The target is a DUF402 domain-containing protein from Thermoactinomycetaceae. The binding site spans several strands and loops, with charged helical residues alongside.

Target sequence: MKTVRAGEILRIESRKHGGAFHRSWKRSVVLDPGDPLLLANRDVEVTESDGRKWLSKGLALCQFHRNHWFNTIIMVDSTGSHRFYCNIASPYSLESQGLVYTDYDLDLLVEPDLTTRWLDRDEYEKNRRRLGYSREVTHRVEAAVAELEHLVTAGREPFTSGFVQKGVHLFLSYEKQLMG

Starting minibinder, 73 residues: NDMDEVDNLTPAQLREMIAMFEDKLAKLKALLDEVAAIDPDSEEAEKIKADISYLKARIINLHYRLGDKEQAQ

Structure prediction before any mutation:
Amino acid sequence: MKTVRAGEILRIESRKHGGAFHRSWKRSVVLDPGDPLLLANRDVEVTESDGRKWLSKGLALCQFHRNHWFNTIIMVDSTGSHRFYCNIASPYSLESQGLVYTDYDLDLLVEPDLTTRWLDRDEYEKNRRRLGYSREVTHRVEAAVAELEHLVTAGREPFTSGFVQKGVHLFLSYEKQLMG
Amino acid sequence: NDMDEVDNLTPAQLREMIAMFEDKLAKLKALLDEVAAIDPDSEEAEKIKADISYLKARIINLHYRLGDKEQAQ
Repeated sequence: MKTVRAGEILRIESRKHGGAFHRSWKRSVVLDPGDPLLLANRDVEVTESDGRKWLSKGLALCQFHRNHWFNTIIMVDSTGSHRFYCNIASPYSLESQGLVYTDYDLDLLVEPDLTTRWLDRDEYEKNRRRLGYSREVTHRVEAAVAELEHLVTAGREPFTSGFVQKGVHLFLSYEKQLMG
Repeated sequence: NDMDEVDNLTPAQLREMIAMFEDKLAKLKALLDEVAAIDPDSEEAEKIKADISYLKARIINLHYRLGDKEQAQ
């Protein structure tokens, strides 16, 4: 099984159900190679499905799981304030092109005060029908939705300032790896 | 290299850009409904989906930039 080490640079690639390329983030540094896996990027080059490129300005901490159907992007501003963007998505795999996962349309926005808003619920329903999501996939998506809502309500990791502060501290130790 | 000038925009200019992108997004979603009703897998539908995905991501990042600049003031 491929493993990663702290300080290693990875490409992140999201795909849609069926394997079509969705989006990539060119360079992210491994902060914590465990489970969950924690990466960071700053001012990262993003490539869209049509090949269009842009710079996503700012620091993002990115948490991935071996067995949970979501990943969490923590956008941290220059003052240390942060918000969470959680993707309903398959667990990641480590492949020759980097870290890969399948996006399942639903996203949860969590504000600094822990208020929440689900994005694109109707897009999920349309894609479920069009792309033929199996019963297993829909079960996993629904379970992940419930899990995220519980974690936010209970104030559990990654939705704690302590976890975010740990991530920022780790980033400062490894940020030079992104500079190369 | 799109949007390097975002670093130089005021909060008011960022709000205008967000509003413009949200308007474009709404129009594209309506267009996609029309195009996808004929063929959801057409090349045209796929191009519109890519534009929608791009605009959503840009709007999220612009909101992040707006928050950062307002705190710096």

The binder's third helix supplies most of the starting interface, meeting target Trp54, Met75 and Tyr85 amid polar residues such as Arg23, Lys57, Asp77 and Arg130. All structures, and all judgments of whether binding rises, falls or holds, are computed rather than measured. Each variant is made from and compared with the template, the best design so far.

Problem: What does p.Glu46Asp, a shorter acid in helix 3, do to predicted affinity?

Solution: It stays about the same, and the template is kept. Glu46 only grazes target Arg130, and Asp46 has no lasting contact, so there is apparently little to lose.

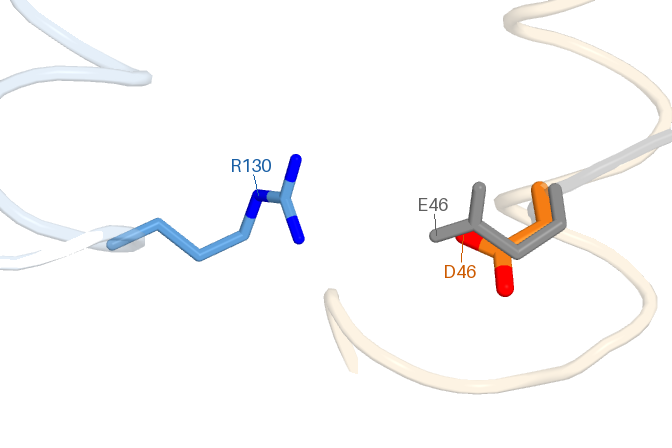
The p.Glu46Asp substitution beside target Arg130, with the old side chain gray, the new one orange and the target blue. Each close-up shows one of several predicted models, with close polar atoms joined by dashes; the discussion ignores those that don't recur across predictions.

Problem: How does p.Gln71Asn, a shorter amide near the end of helix 3, fare?

Solution: Predicted affinity is higher, and this variant becomes the template. Gln71 hydrogen-bonds to target Asp77 and Thr79. Asn71 keeps the Asp77 bond and still rests against Thr79 without bonding to it, while binder Pro40 loses contact with target Arg130. A shorter amide may be cheaper to immobilize, but the contacts alone do not explain the gain.

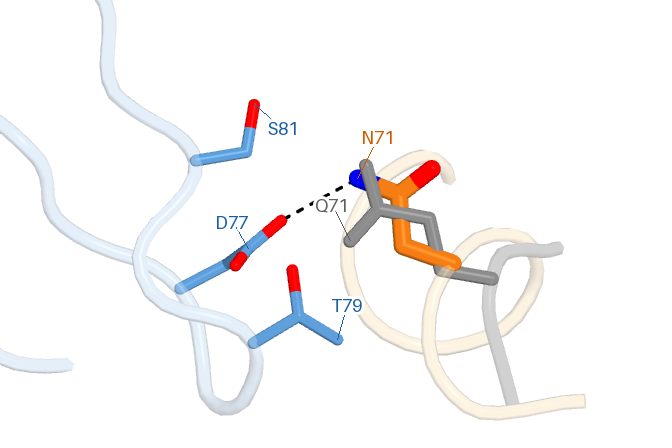
The p.Gln71Asn substitution with target Asp77, Thr79 and Ser81.

Problem: What follows from p.Lys49Arg, which exchanges basic side chains in helix 3?

Solution: The variant has higher predicted affinity, so Arg49 is carried forward. Both side chains sit near the like charge of target Arg130, but arginine also lies against it, and binder Pro40 regains its contact there. Flat guanidinium groups can stack despite their charges, which may account for the advantage.

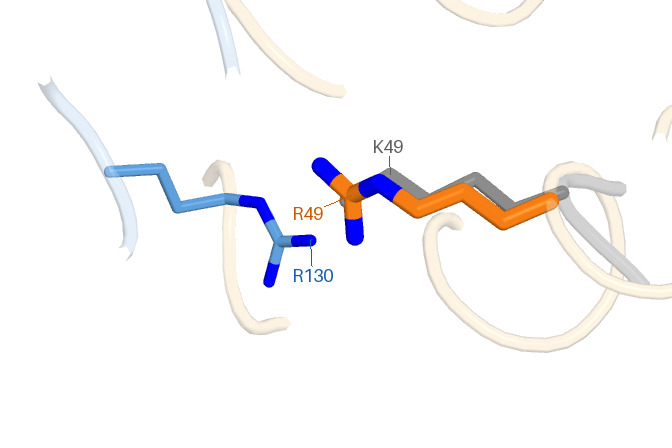
The p.Lys49Arg substitution beside target Arg130.

Problem: What happens when p.Tyr64Phe removes a hydroxyl from helix 3?

Solution: Predicted affinity is essentially unchanged, and Tyr64 stays. Either ring lies against target Gly58, Met75, Val76 and Asp77. Phenylalanine gives up the hydrogen bond to the Val76 backbone, while binder Ile60 gains contact with target Met75. This suggests that the ring matters more than its hydroxyl.

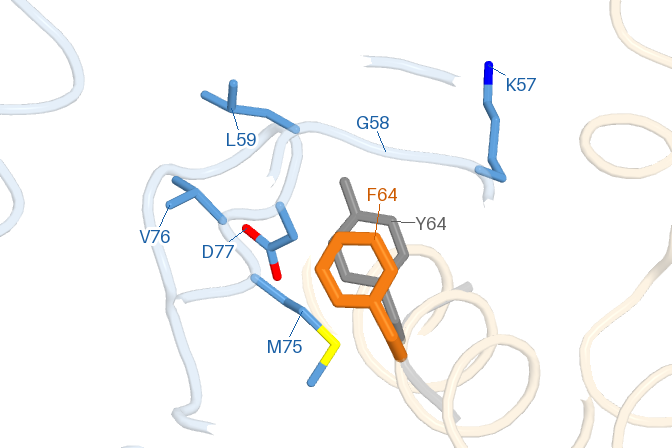
The p.Tyr64Phe substitution among target Lys57, Gly58, Leu59, Met75, Val76 and Asp77.

Problem: How does p.Ile60Leu, which moves a side-chain branch in helix 3, compare with the template?

Solution: The two have similar predicted affinity, so Ile60 remains. Both isomers touch target Tyr85, and binder Tyr64 picks up a contact with target Lys57. The Tyr85 ring seems to accept either hydrophobic shape.

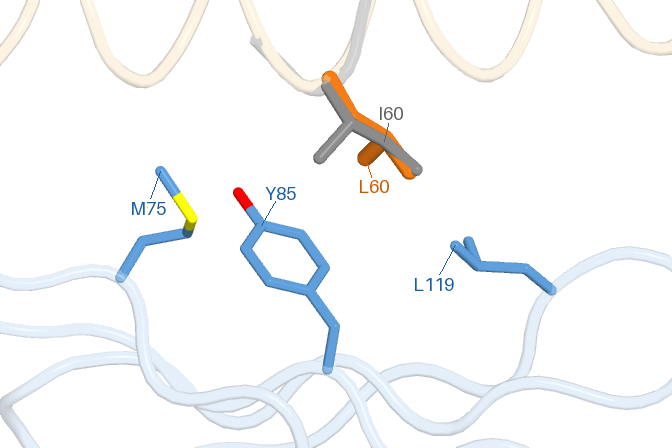
The p.Ile60Leu substitution with target Met75, Tyr85 and Leu119.

Problem: What is the effect of p.Asp4Phe, an aromatic ring replacing an acid in helix 1?

Solution: Predicted affinity holds level, and the template stands. Asp4 just brushes target Leu55 and Lys57, and Phe4 finds no stable partner, although binder Tyr64 gains contact with Lys57. A hydrophobic ring presumably adds little without a surface to cover.

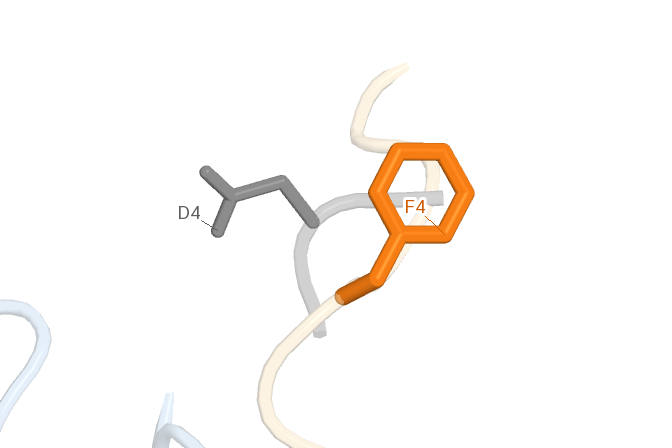
The p.Asp4Phe substitution, with the old binder laid onto the new pose.

Problem: What comes of p.Ser53Gln + p.Asp68Ser, both in helix 3?

Solution: The pair leaves predicted affinity about the same, and neither is adopted. Gln53 keeps the backbone hydrogen bond to target Arg23 but loses serine's other bond to it, instead touching target His22 and bonding to Glu123. Ser68 removes a like-charge pairing with target Asp77, but scarcely reaches that residue and forfeits the hydrogen bonds to target Ser78. Binder Pro40 and Asn71 also lose their packing against target Arg130 and Thr79, respectively. Gains and losses may cancel, but the two substitutions cannot be judged separately.

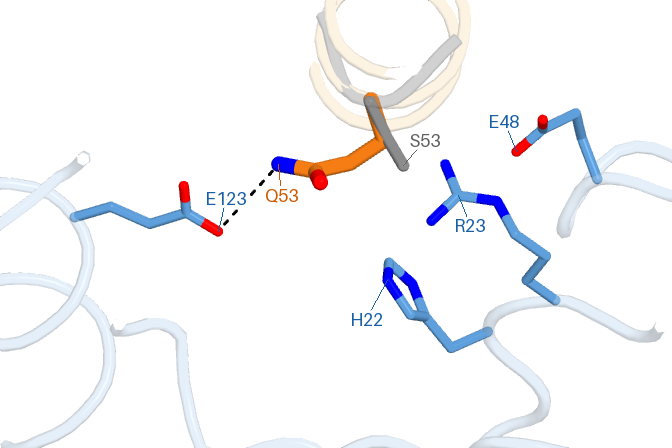
The p.Ser53Gln substitution with target His22, Arg23, Glu48 and Glu123.

Problem: Where does p.Asp33Glu, a longer acid in helix 2, leave predicted affinity?

Solution: It hardly moves, and Asp33 is retained. Either acid forms a salt bridge with target Lys126, whose flexible side chain can probably absorb the difference in reach. Binder Ile60 also gains contact with target Met75, without evident benefit.

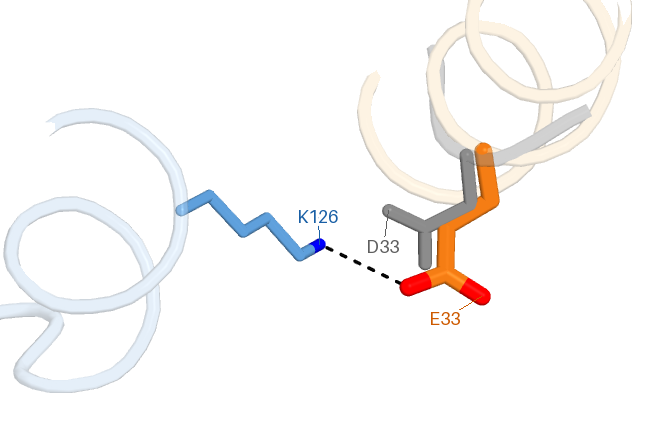
The p.Asp33Glu substitution beside target Lys126.

Problem: How does the design respond to p.Pro40Gln, in the loop between helices 2 and 3?

Solution: Predicted affinity is comparable, and the template keeps Pro40. Glutamine rests against target Arg130 as proline does, while neighbouring binder Asp41 loses its salt bridge to that arginine. Neither the proline ring nor that bridge appears essential.

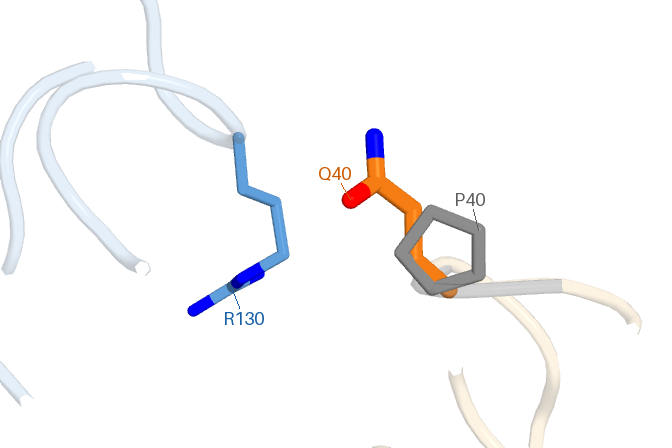
The p.Pro40Gln substitution beside target Arg130.

Problem: What results from p.Met3Phe, in the binder's N-terminal loop?

Solution: There is no clear change in predicted affinity, so Met3 stays. Methionine touches target Trp54 and Leu55, whereas the stiffer phenylalanine touches only Leu55. Target Lys57 gains a contact with binder Tyr64 and loses its salt bridge with binder Asp7. The exact packing at this terminus seems to matter little.

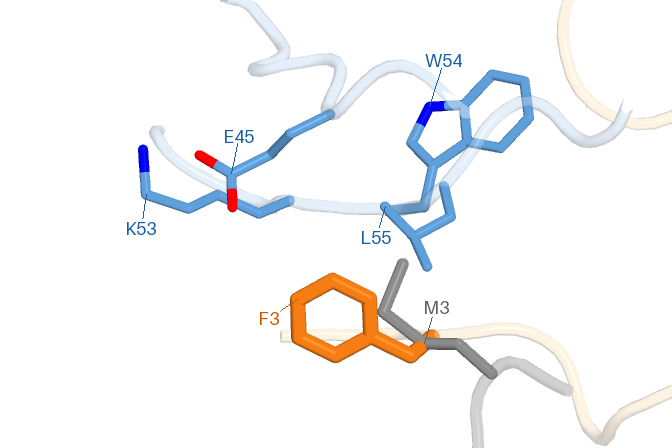
The p.Met3Phe substitution with target Glu45, Lys53, Trp54 and Leu55.

Problem: How does p.Asn71Lys, a positive charge near the end of helix 3, fare?

Solution: Predicted affinity is lower, and Asn71 is kept. Asparagine hydrogen-bonds to target Asp77 and nestles against Thr79. Lysine forms a salt bridge with Asp77 and a hydrogen bond to target Ser81, but leaves Thr79. Since asparagine also outranks glutamine, the position may suit a compact side chain, with the cost of ordering a long one outweighing its polar contacts.

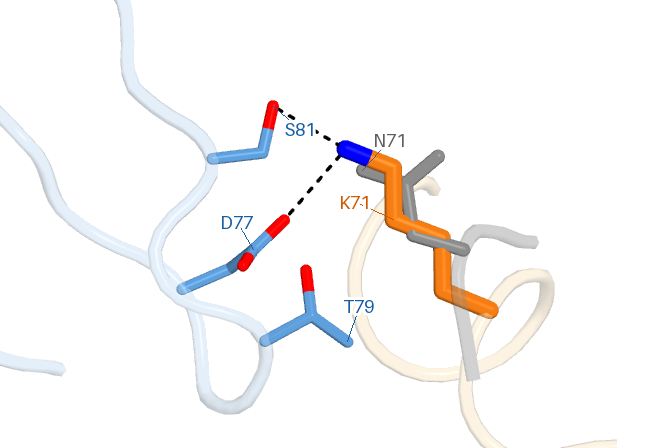
The p.Asn71Lys substitution with target Asp77, Thr79 and Ser81.

Problem: What happens when p.Ala57Ser adds a hydroxyl midway along helix 3?

Solution: The variant roughly matches the template in predicted affinity and is set aside. Serine preserves alanine's contact with target Trp54 and adds a hydrogen bond to target Arg23, while the salt bridge from binder Asp7 to target Lys57 disappears. The new bond may only repay the cost of stripping water from the hydroxyl.

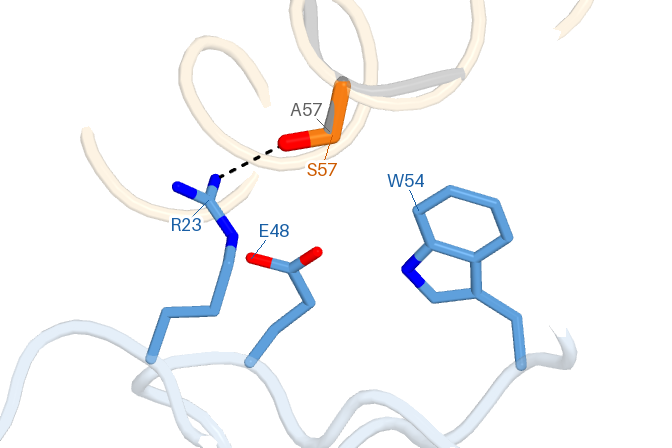
The p.Ala57Ser substitution with target Arg23, Glu48 and Trp54.

Problem: What follows from p.Arg58Glu, an acid replacing a base in helix 3?

Solution: Predicted affinity is much lower, so the template is unchanged. Arg58 lies against target Trp54, whereas Glu58 holds no stable contact. Binder Asn61 also loses its packing against target Trp54 and Ser56 and its hydrogen bond to Ser56. A new bond from binder Ser53 to target Glu48 does not compensate. A carboxylate is a poor partner for tryptophan's electron-rich face, and it plausibly unsettles this central patch.

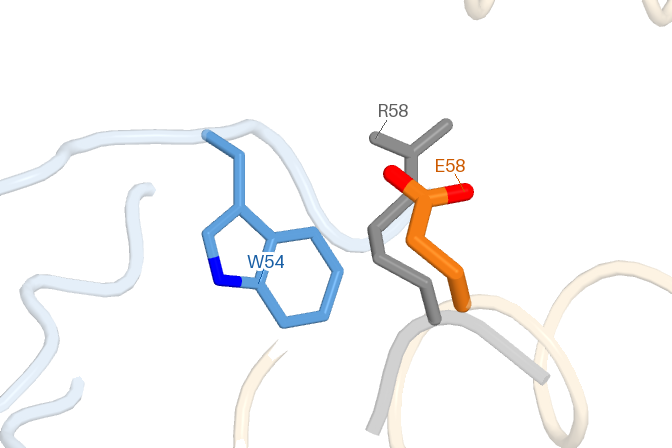
The p.Arg58Glu substitution beside target Trp54.

Problem: What is the effect of p.Ala72Ser, at the C-terminal end of helix 3?

Solution: Predicted affinity remains similar, and Ala72 stays. Alanine only skims target Ser78 and Thr79, while serine hydrogen-bonds to Ser78. At the rim of the interface, that bond is probably worth little more than one to water.

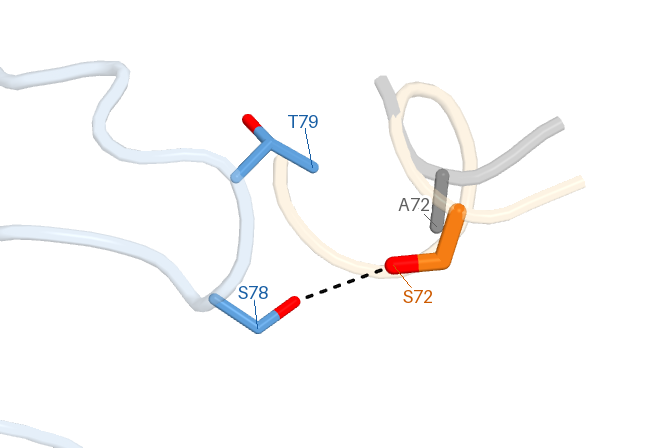
The p.Ala72Ser substitution with target Ser78 and Thr79.

Problem: What comes of p.Arg58Ala + p.Arg65Val, which puts two smaller, nonpolar side chains in helix 3?

Solution: Together they give higher predicted affinity, and both enter the template. Ala58 retains only a trace of arginine's contact with target Trp54, while Val65 touches target Lys57 as Arg65 does. Binder Asn61 and Tyr64 now also pack against Lys57, and binder Asn1 hydrogen-bonds to the backbone of target Lys53. Removing positive charge may let Lys57 settle against the helix, though neither substitution can be credited alone. Arginine is evidently dispensable at position 58 in this pairing, which suggests that glutamate's penalty owes more to the acid than to the missing arginine.

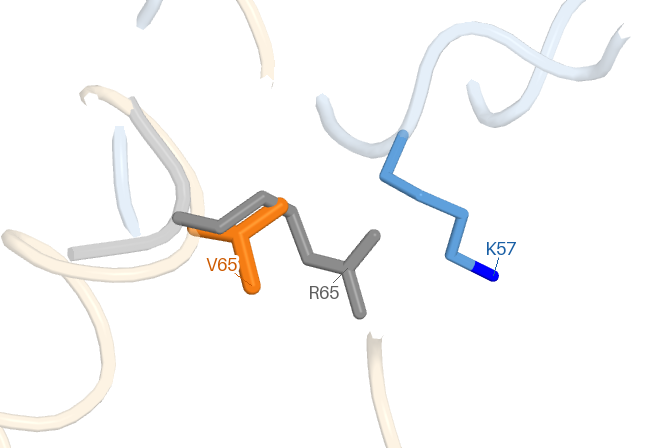
The p.Arg65Val substitution beside target Lys57.

The best design overall carries p.Lys49Arg + p.Arg58Ala + p.Arg65Val + p.Gln71Asn. Its predicted affinity is much higher than that of the start, and its interface is modelled with confidence.

Final sequence: NDMDEVDNLTPAQLREMIAMFEDKLAKLKALLDEVAAIDPDSEEAEKIRADISYLKAAIINLHYVLGDKENAQ

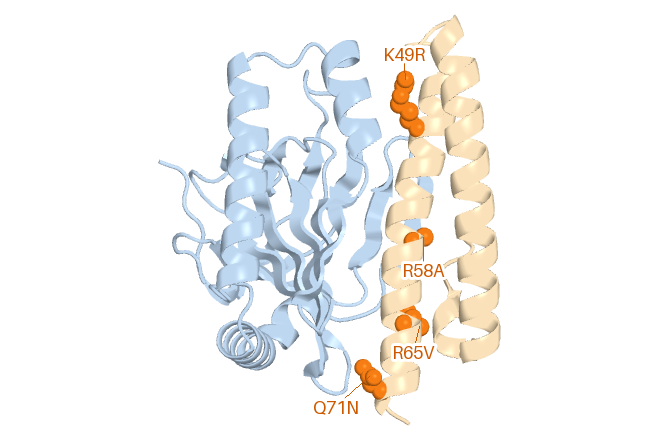
The final complex, with the target pale blue, the binder pale orange and side chains that differ from the start as orange spheres.

The predictions favor a binder that lays one helix across the target's strands. In the model, binder Tyr54, Ala57 and Asn61 gather around target Trp54, with Asn61 also bonding to target Ser56 and the Lys57 backbone. Binder Asp51 pairs with target Arg52, and binder Lys56 with target Asp120 and Glu123. Of these binder positions only 57 is varied, accepting alanine or serine, so the others' roles rest on contacts alone. Either aromatic residue tried at binder position 64 suits the patch around target Met75, isoleucine or leucine at 60 suits target Tyr85, and either acid at 33 suits target Lys126.

Around this core, the predictions prefer arginine at binder position 49 against target Arg130, a short amide at 71 beside target Asp77 and Thr79, and alanine at 58 together with valine at 65. They disfavor lysine at 71 and, most strongly, glutamate at 58. Phenylalanine near the N-terminus and extra serine hydrogen bonds bring no clear predicted gain.